# Fitting a minibinder to a bacterial GNAT acetyltransferase

How does a small helical protein grip a surface where acidic and basic side chains lie among tyrosine rings and exposed backbone? Covering nonpolar patches is usually favorable, but each polar group taken out of water needs a new partner. This site on a bacterial GNAT family acetyltransferase poses both demands at once.

Target sequence: MIDKEKFNVLNYVKKEEYCGSMDGMRYMLKKKEKEEGARLEVIIWPEPLCYAKTEEAKKQRREFDFTSEGVFQAAEWLNQQYLDQKPLWELSKTTVTI

Starting binder: SRLRRFLRLLLRILRRHPSFASRRMRRAIAELIRTEDPAVLLRYGFDAETFREYERGARAEARFNPEMRIAAELFRIIVEAARAAQ

Modelled complex:
Amino acid sequence: MIDKEKFNVLNYVKKEEYCGSMDGMRYMLKKKEKEEGARLEVIIWPEPLCYAKTEEAKKQRREFDFTSEGVFQAAEWLNQQYLDQKPLWELSKTTVTI
Amino acid sequence: SRLRRFLRLLLRILRRHPSFASRRMRRAIAELIRTEDPAVLLRYGFDAETFREYERGARAEARFNPEMRIAAELFRIIVEAARAAQ
Repeated sequence: MIDKEKFNVLNYVKKEEYCGSMDGMRYMLKKKEKEEGARLEVIIWPEPLCYAKTEEAKKQRREFDFTSEGVFQAAEWLNQQYLDQKPLWELSKTTVTI
Repeated sequence: SRLRRFLRLLLRILRRHPSFASRRMRRAIAELIRTEDPAVLLRYGFDAETFREYERGARAEARFNPEMRIAAELFRIIVEAARAAQ
């Protein structure tokens, strides 16, 4: 779970995507340029593959303001999605024997 | 071997951070320790590009959990070894 009070990643995201994991839930925070200004895009998907290799149909996306407040809200949303979609993340961790 | 020792260290660190490293990843590394065959990672879905993303994530996580910097370096070593094998 993300400690939202210590998740001060805005300056990091200005320079590159922030990639993370939450026990079967992969996530990314990225800067998204729009006509009306920069937005913070947050993407989640089930493991094991990286963002580039994961099918778009498996990705869920949400936007926030590109501000420290938006990063705080993103951390709250990430923690909430982890809890709310627990069966999806557990399924991703129960990898088929290879 | 030196690689096996590195893998054991990585597995110990990841076990302390189960939020970062799921059962799937820990199983893949444990099997890699037994087999010493990087192809095992592919069978779990962890190709080089995907493991580089985990390395980046571990390095970023080190801002909050300093031992994850060690994990990031160990991920990098594994990726380099896997690429050299192919």

All structures and effects on binding here are computed rather than measured, resting on a prediction model's judgment of the interface. Each design edits the best binder so far, called the incumbent.

## Design 1

What happens with D47L + Y54D, which removes a charge from a loop and adds one to helix 4?

Result: The design ranks far worse, with no reliable placement on the target. In the incumbent, Asp47 forms a salt bridge with target Lys53, while Tyr54 rests against target Arg26 and hydrogen-bonds to target Glu47. Disturbing either position could be responsible.

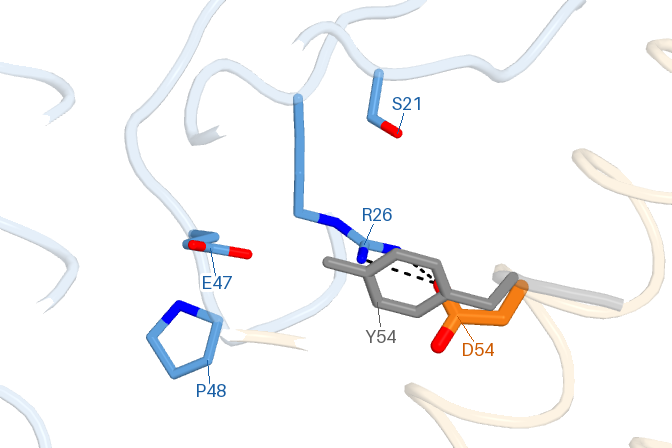
Y54D near target Ser21, Arg26, Glu47 and Pro48, with the old side chain gray, the new one orange and target residues blue. In every panel, a dashed line is a polar contact in that particular model; some don't hold up in repeat predictions, and the text doesn't count them.

## Design 2

How does L10F + R23K fare, enlarging a helix 1 residue and exchanging basic side chains in helix 2?

Result: It ranks far worse, and its binding position is uncertain. Leu10 has no stable target contact to lose, whereas Arg23 pairs with target Glu90, close to the like charge of target Lys93. This pair alone cannot separate the two edits.

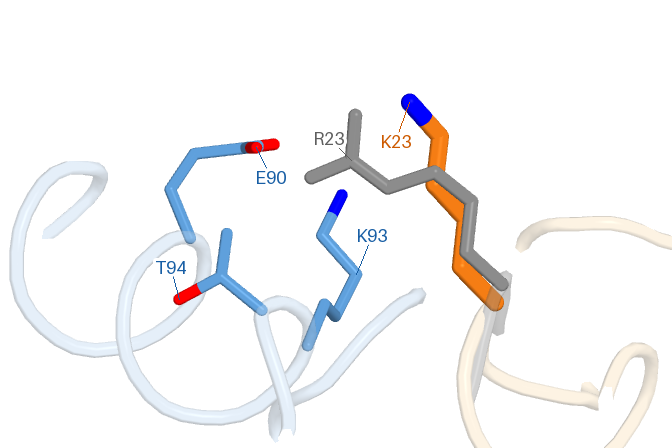
R23K overlaid on the incumbent's pose, beside target Glu90, Lys93 and Thr94.

## Design 3

What does R23K do alone?

Result: Far worse again, with no dependable pose. Lysine keeps the charge but lacks arginine's reach and broad guanidinium group, so in this background it may fail to hold target Glu90.

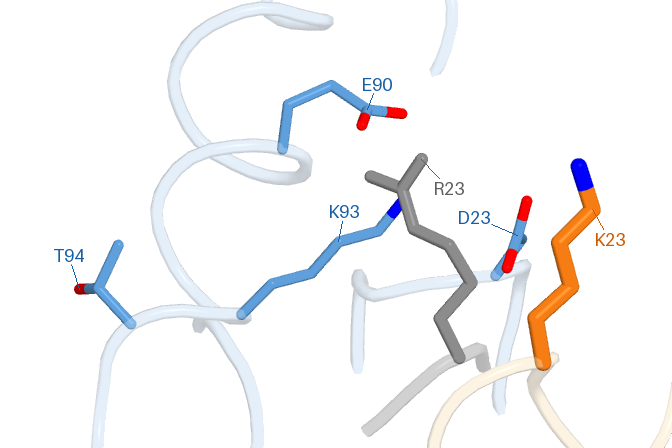
R23K with target Asp23, Glu90, Lys93 and Thr94.

## Design 4

Does H17N, trading a loop's imidazole for an amide, matter?

Result: The design ranks worse. Neither side chain steadily touches the target, yet binder Ser19 loses its hydrogen bond to the backbone of target Met1, and binder Phe64 leaves target Phe7. The effect appears indirect, perhaps through loop shape.

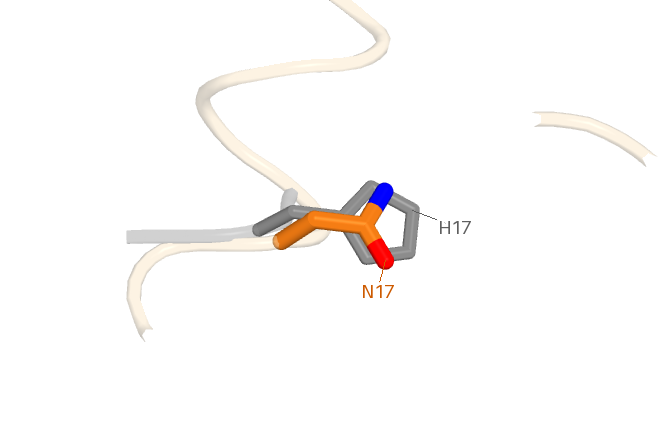
H17N, with no target residue near enough to draw.

## Design 5

What follows from R24T + G45W, shortening a helix 2 side chain and enlarging a loop residue?

Result: The ranking is far worse, and no convincing complex emerges. Threonine probably cannot replace Arg24, which lies along target Glu47 and Pro48 and hydrogen-bonds to the backbone of target Ser92. Tryptophan may also crowd target Pro48 and Leu49, which Gly45 only grazes.

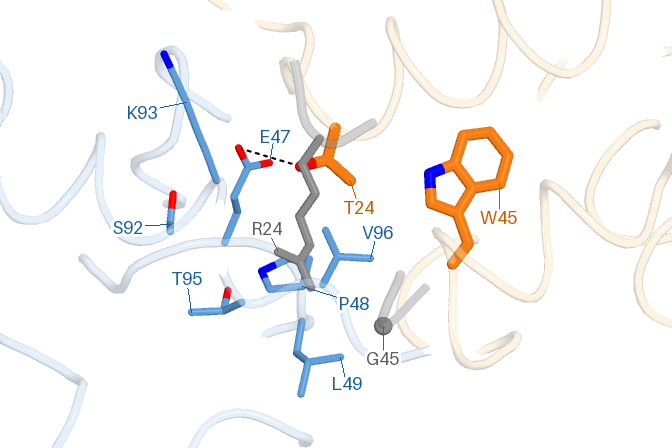
R24T + G45W amid target Glu47, Pro48, Leu49 and Ser92.

## Design 6

How about Y44H + G57D, in helices 3 and 4?

Result: This ranks far worse, leaving the docking unresolved. Tyr44 only brushes target Pro48, as Gly57 does target Cys19, so lost contacts explain little. There may be no room for aspartate at position 57.

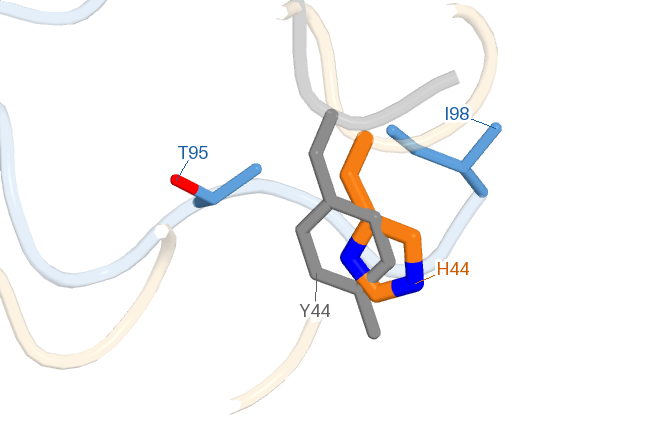
Y44H superimposed on the incumbent's pose, near target Thr95 and Ile98.

## Design 7

Where does Y54K + R63S, which relocates a positive charge along helix 4, land?

Result: It ranks far worse and has no trustworthy pose. Lys54 would put a positive charge where tyrosine meets target Arg26, inviting repulsion. Serine may also be too short to keep Arg63's hydrogen bond to the backbone of target Asn8.

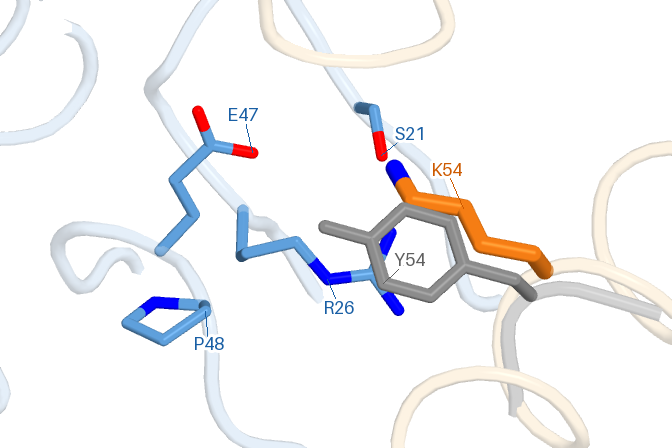
Y54K laid onto the incumbent's pose, with target Ser21, Arg26, Glu47 and Pro48.

## Design 8

What does R23K + R63L do, combining the helix 2 lysine with a nonpolar residue in helix 4?

Result: The pair ranks better and becomes the incumbent. Lys23 gives up the bridge to target Glu90 and only skims target Asp23. Leu63 trades the hydrogen bond to target Asn8 for packing against target Tyr12. Since R23K alone ranks far worse, R63L makes the difference here, plausibly by covering the aromatic ring.

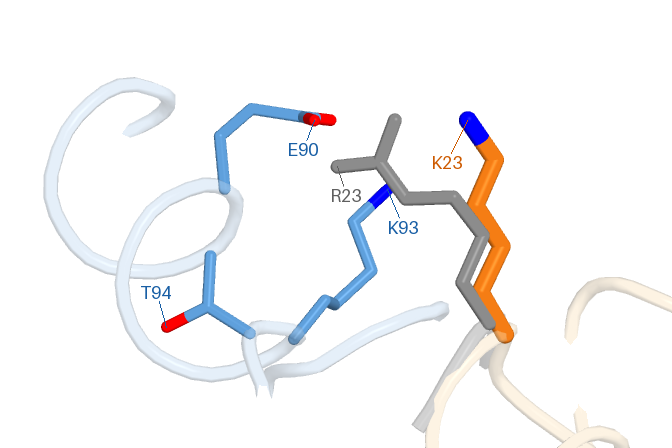
R23K beside target Glu90, Lys93 and Thr94.

## Design 9

How does Y54D behave by itself in helix 4 of this incumbent?

Result: It ranks better and is carried forward. Packing against target Arg26 becomes a salt bridge, likely a better match for that charge. Binder Ser19, Phe20 and Lys23 also gain backbone hydrogen bonds with target Met22, Ser21 and Asp23, respectively. In exchange, binder Ser22 leaves target Lys93, and binder Glu49 loses its packing on target Cys50 and its bridge to target Lys53.

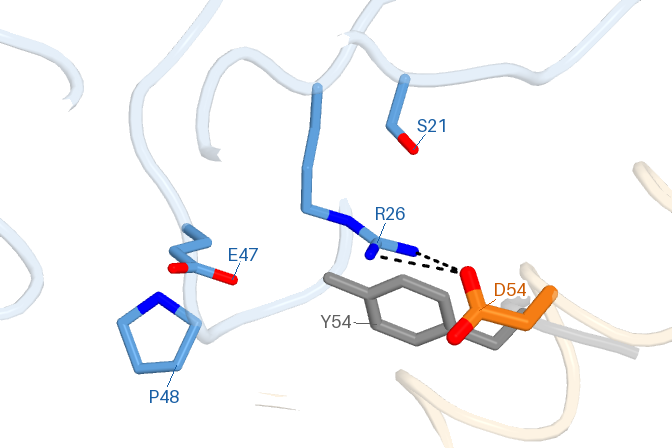
Y54D facing target Ser21, Arg26, Glu47 and Pro48.

## Design 10

What comes of R24K + G57N, keeping a charge in helix 2 and adding an amide to helix 4?

Result: A far worse ranking follows, without a settled pose. Lysine may not reproduce Arg24's flat contact with target Glu47 and Pro48, and asparagine may crowd target Cys19 where glycine just fits.

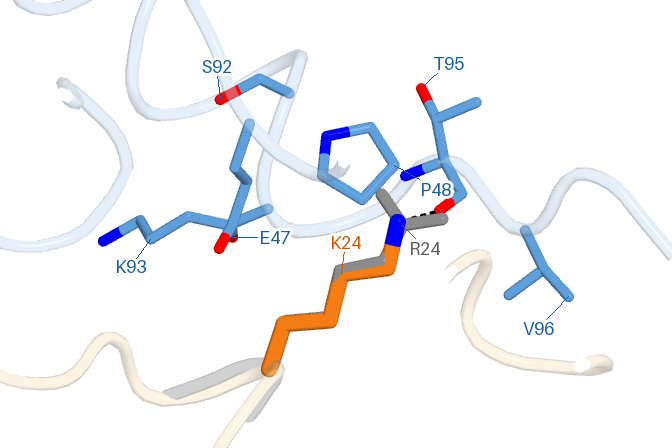
R24K among target Glu47, Pro48, Ser92 and Lys93.

## Design 11

What if E61W puts a large aromatic ring on helix 4?

Result: The design ranks far worse and cannot be placed reliably. Glu61 hydrogen-bonds to target Tyr18. Tryptophan lacks the carboxylate that can accept a bond from that hydroxyl, and its bulk may interfere too.

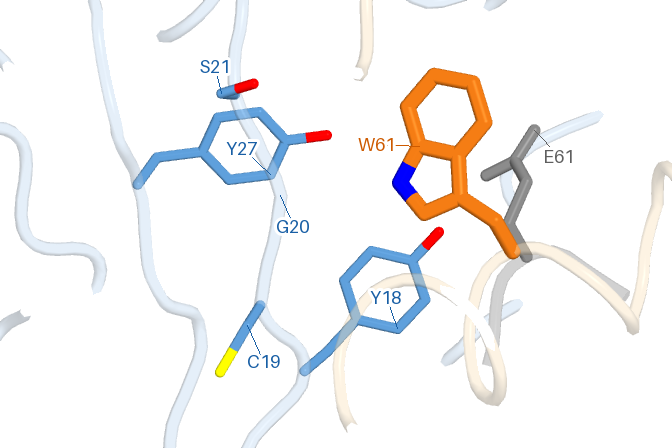
E61W near target Tyr18, Cys19, Gly20, Ser21 and Tyr27.

## Design 12

How does the loop edit D47L fare alone?

Result: It ranks far worse, with the pose in doubt. Leucine cannot keep Asp47's salt bridge to target Lys53, a likely cause. This suggests that D47L also contributes to the outcome of design 1.

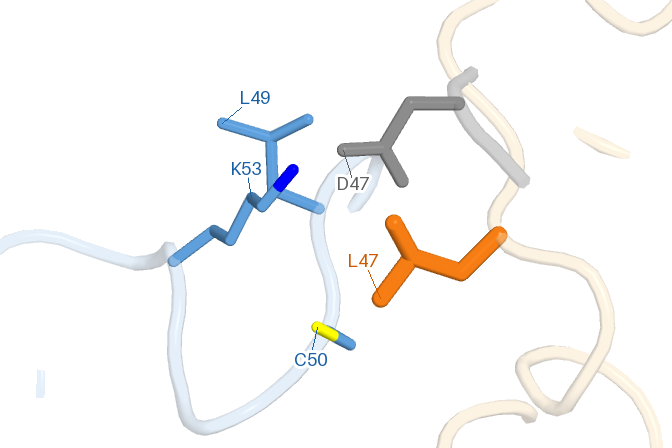
D47L overlaid on the incumbent's pose, beside target Leu49, Cys50 and Lys53.

## Design 13

What about K23R + T50S, restoring arginine in helix 2 and removing a methyl group from helix 4?

Result: Together they rank far worse. Arg23 keeps the backbone bond to target Asp23 and regains target Glu90, but sits near positive target Lys93. Ser50 retains threonine's hydrogen bonds to target Arg26 and Cys50 and lies against target Leu49 and Cys50, yet loses the bond to target Pro48's backbone. With gains and a loss elsewhere too, the contacts do not explain so large a drop.

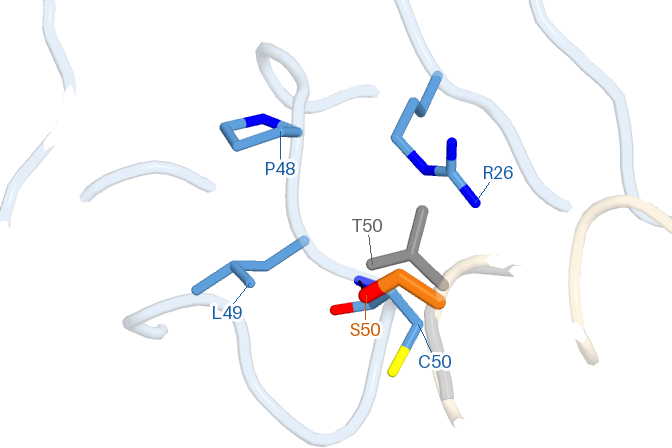
T50S with target Arg26, Pro48, Leu49 and Cys50.

## Design 14

How does T50S + A81I compare, pairing that serine with a bulkier residue in helix 5?

Result: It also ranks far worse. This time Ser50 keeps the bonds to target Pro48 and Cys50 but loses its backbone bond to target Arg26. Neither Ala81 nor Ile81 steadily contacts the target. Suspicion falls on the shared T50S, although no design isolates it.

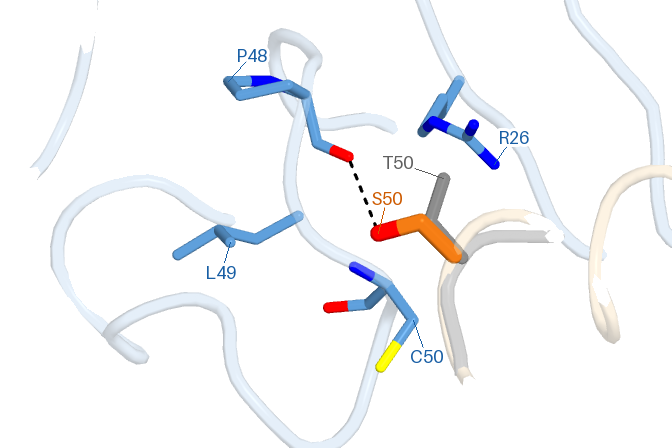
T50S beside target Arg26, Pro48, Leu49 and Cys50.

## Design 15

What happens when E53D + E61L shortens one helix 4 acid and makes another nonpolar?

Result: The design ranks far worse, lacking a credible pose. Glu53 nestles against target Cys19, Trp45 and Cys50, bridges to target Arg26 and hydrogen-bonds to target Tyr51's backbone. Aspartate may fall short of these partners, while Leu61 cannot keep the side-chain bond to target Tyr18.

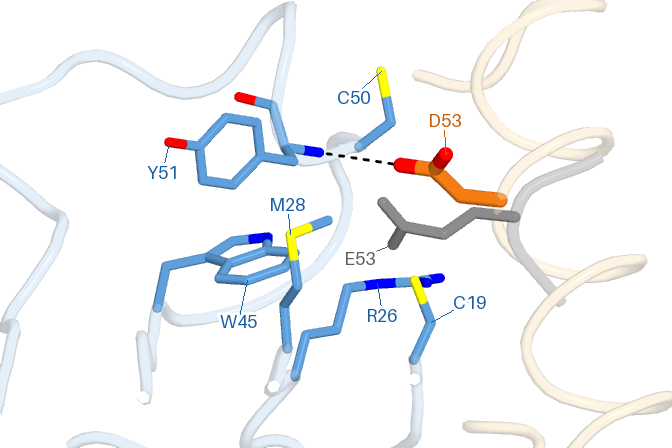
E53D among target Cys19, Arg26, Trp45, Cys50 and Tyr51.

## Design 16

How does helix 4 respond to D54Q + A60V, a neutral amide and a branched side chain?

Result: The ranking is far worse, and the binding arrangement is unclear. Glutamine removes the charge paired with target Arg26. Valine favors helices less than alanine and may overfill Ala60's place against target Tyr12 and Tyr18.

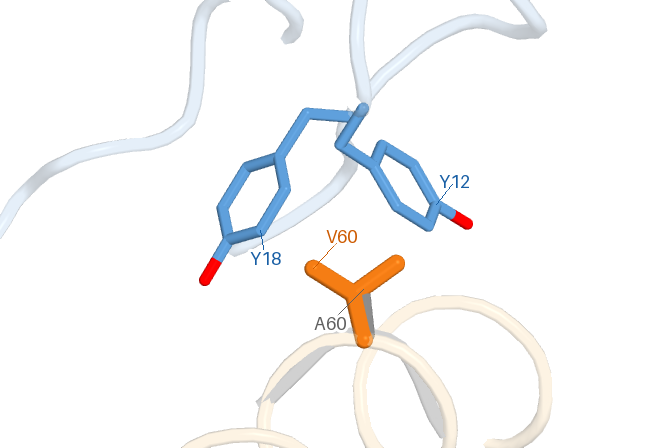
A60V superimposed on the incumbent's pose, with target Tyr12 and Tyr18.

## Design 17

What does L10F + A21S bring, with a ring in helix 1 and a hydroxyl in the following loop?

Result: It ranks better, and both edits enter the incumbent. Where Ala21 only grazes target Ser21, binder Ser21 makes backbone hydrogen bonds with target Ser21 and Asp23. Binder Ser19 switches its backbone pairing from target Met22 to Ser21, and binder Glu49 recovers its contacts with target Cys50 and Lys53, although binder Phe20 and Thr50 lose backbone bonds.

Serine may settle the loop into a better alignment. Phe10, like leucine, has no stable target contact but could act through the binder's fold, so neither edit earns sole credit.

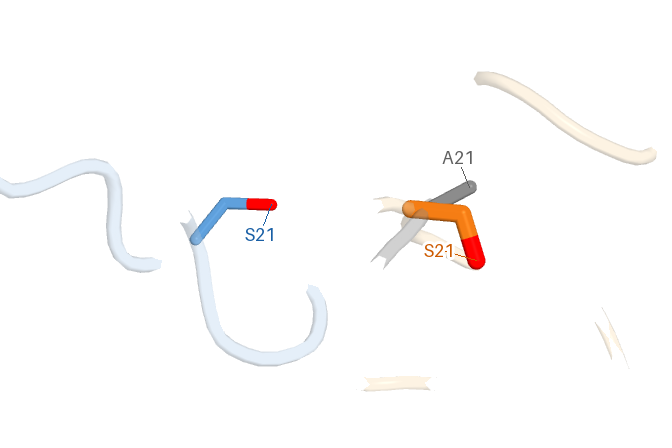
The binder's A21S beside target Ser21.

## Design 18

What is the effect of reversing two helix 4 charges with E49R + E61R?

Result: The design ranks far worse and finds no reliable placement. Arg49 would turn attraction to target Lys53 into repulsion, and Arg61 removes the acceptor for target Tyr18. Either could account for the drop.

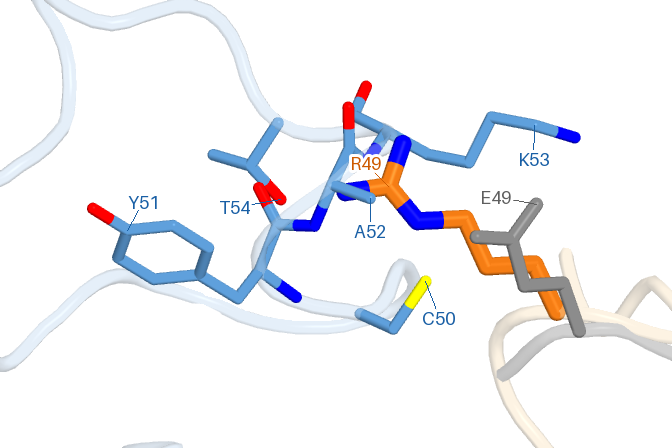
E49R laid onto the incumbent's pose, near target Cys50, Tyr51, Ala52 and Lys53.

## Design 19

How does R24N + D54Y rank, with an amide in helix 2 and tyrosine back in helix 4?

Result: Far worse, with an uncertain pose. Asparagine is probably too short for Arg24's contacts with target Glu47, Pro48 and Ser92. Tyrosine forfeits the salt bridge to target Arg26, undoing the edit favored in design 9.

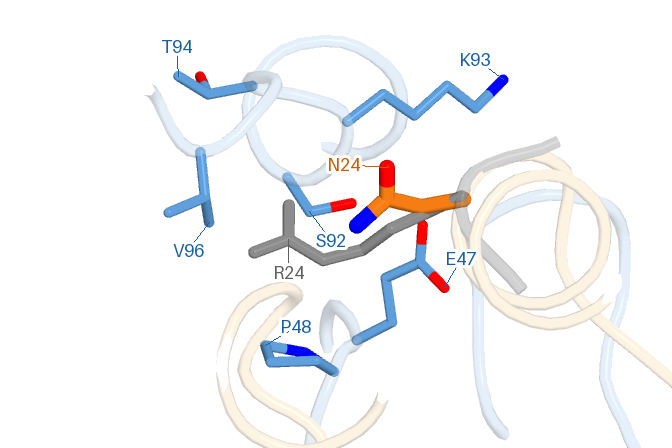
R24N overlaid on the incumbent's pose, with target Glu47, Pro48, Ser92 and Lys93.

## What this target wants

The best binder is design 17, carrying L10F + A21S + R23K + Y54D + R63L. It ranks far better than the start, and its interface is predicted with confidence.

Final sequence: SRLRRFLRLFLRILRRHPSFSSKRMRRAIAELIRTEDPAVLLRYGFDAETFREDERGARAEALFNPEMRIAAELFRIIVEAARAAQ

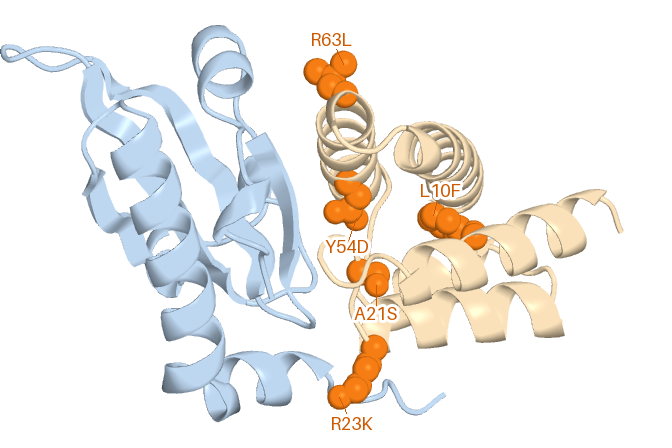
The final complex, with the target pale blue, the binder pale orange and side chains that differ from the start as orange spheres.

The predictions favor an acidic face on and just before helix 4. Binder Asp47 and Glu49 pair with target Lys53, binder Glu53 and Asp54 with target Arg26, and binder Glu61 with target Tyr18. Single edits support the choices at 47, 54 and 61, while the others rest on contacts and paired edits. Within this face, threonine appears preferable to serine at 50.

Farther along, the models favor nonpolar contact: binder Ala60 against target Tyr12 and Tyr18, binder Leu63 on target Tyr12, and binder Phe64 on target Asn8 and Val9.

A second patch relies on backbone hydrogen bonds from binder Ser19, Ser21 and Lys23 to target Ser21 and Asp23, with binder Arg24 stretching across target Glu47 and Pro48. Lysine at 23 depends on context, ranking well only in designs that also carry Leu63.

The predictions argue against removing or reversing the interface acids. More tentatively, because the evidence comes from paired edits, they disfavor shortening binder Arg24 or Glu53 and adding bulk at binder Gly45, Gly57 or Ala60. They also favor keeping binder His17, even though it makes no steady contact with the target.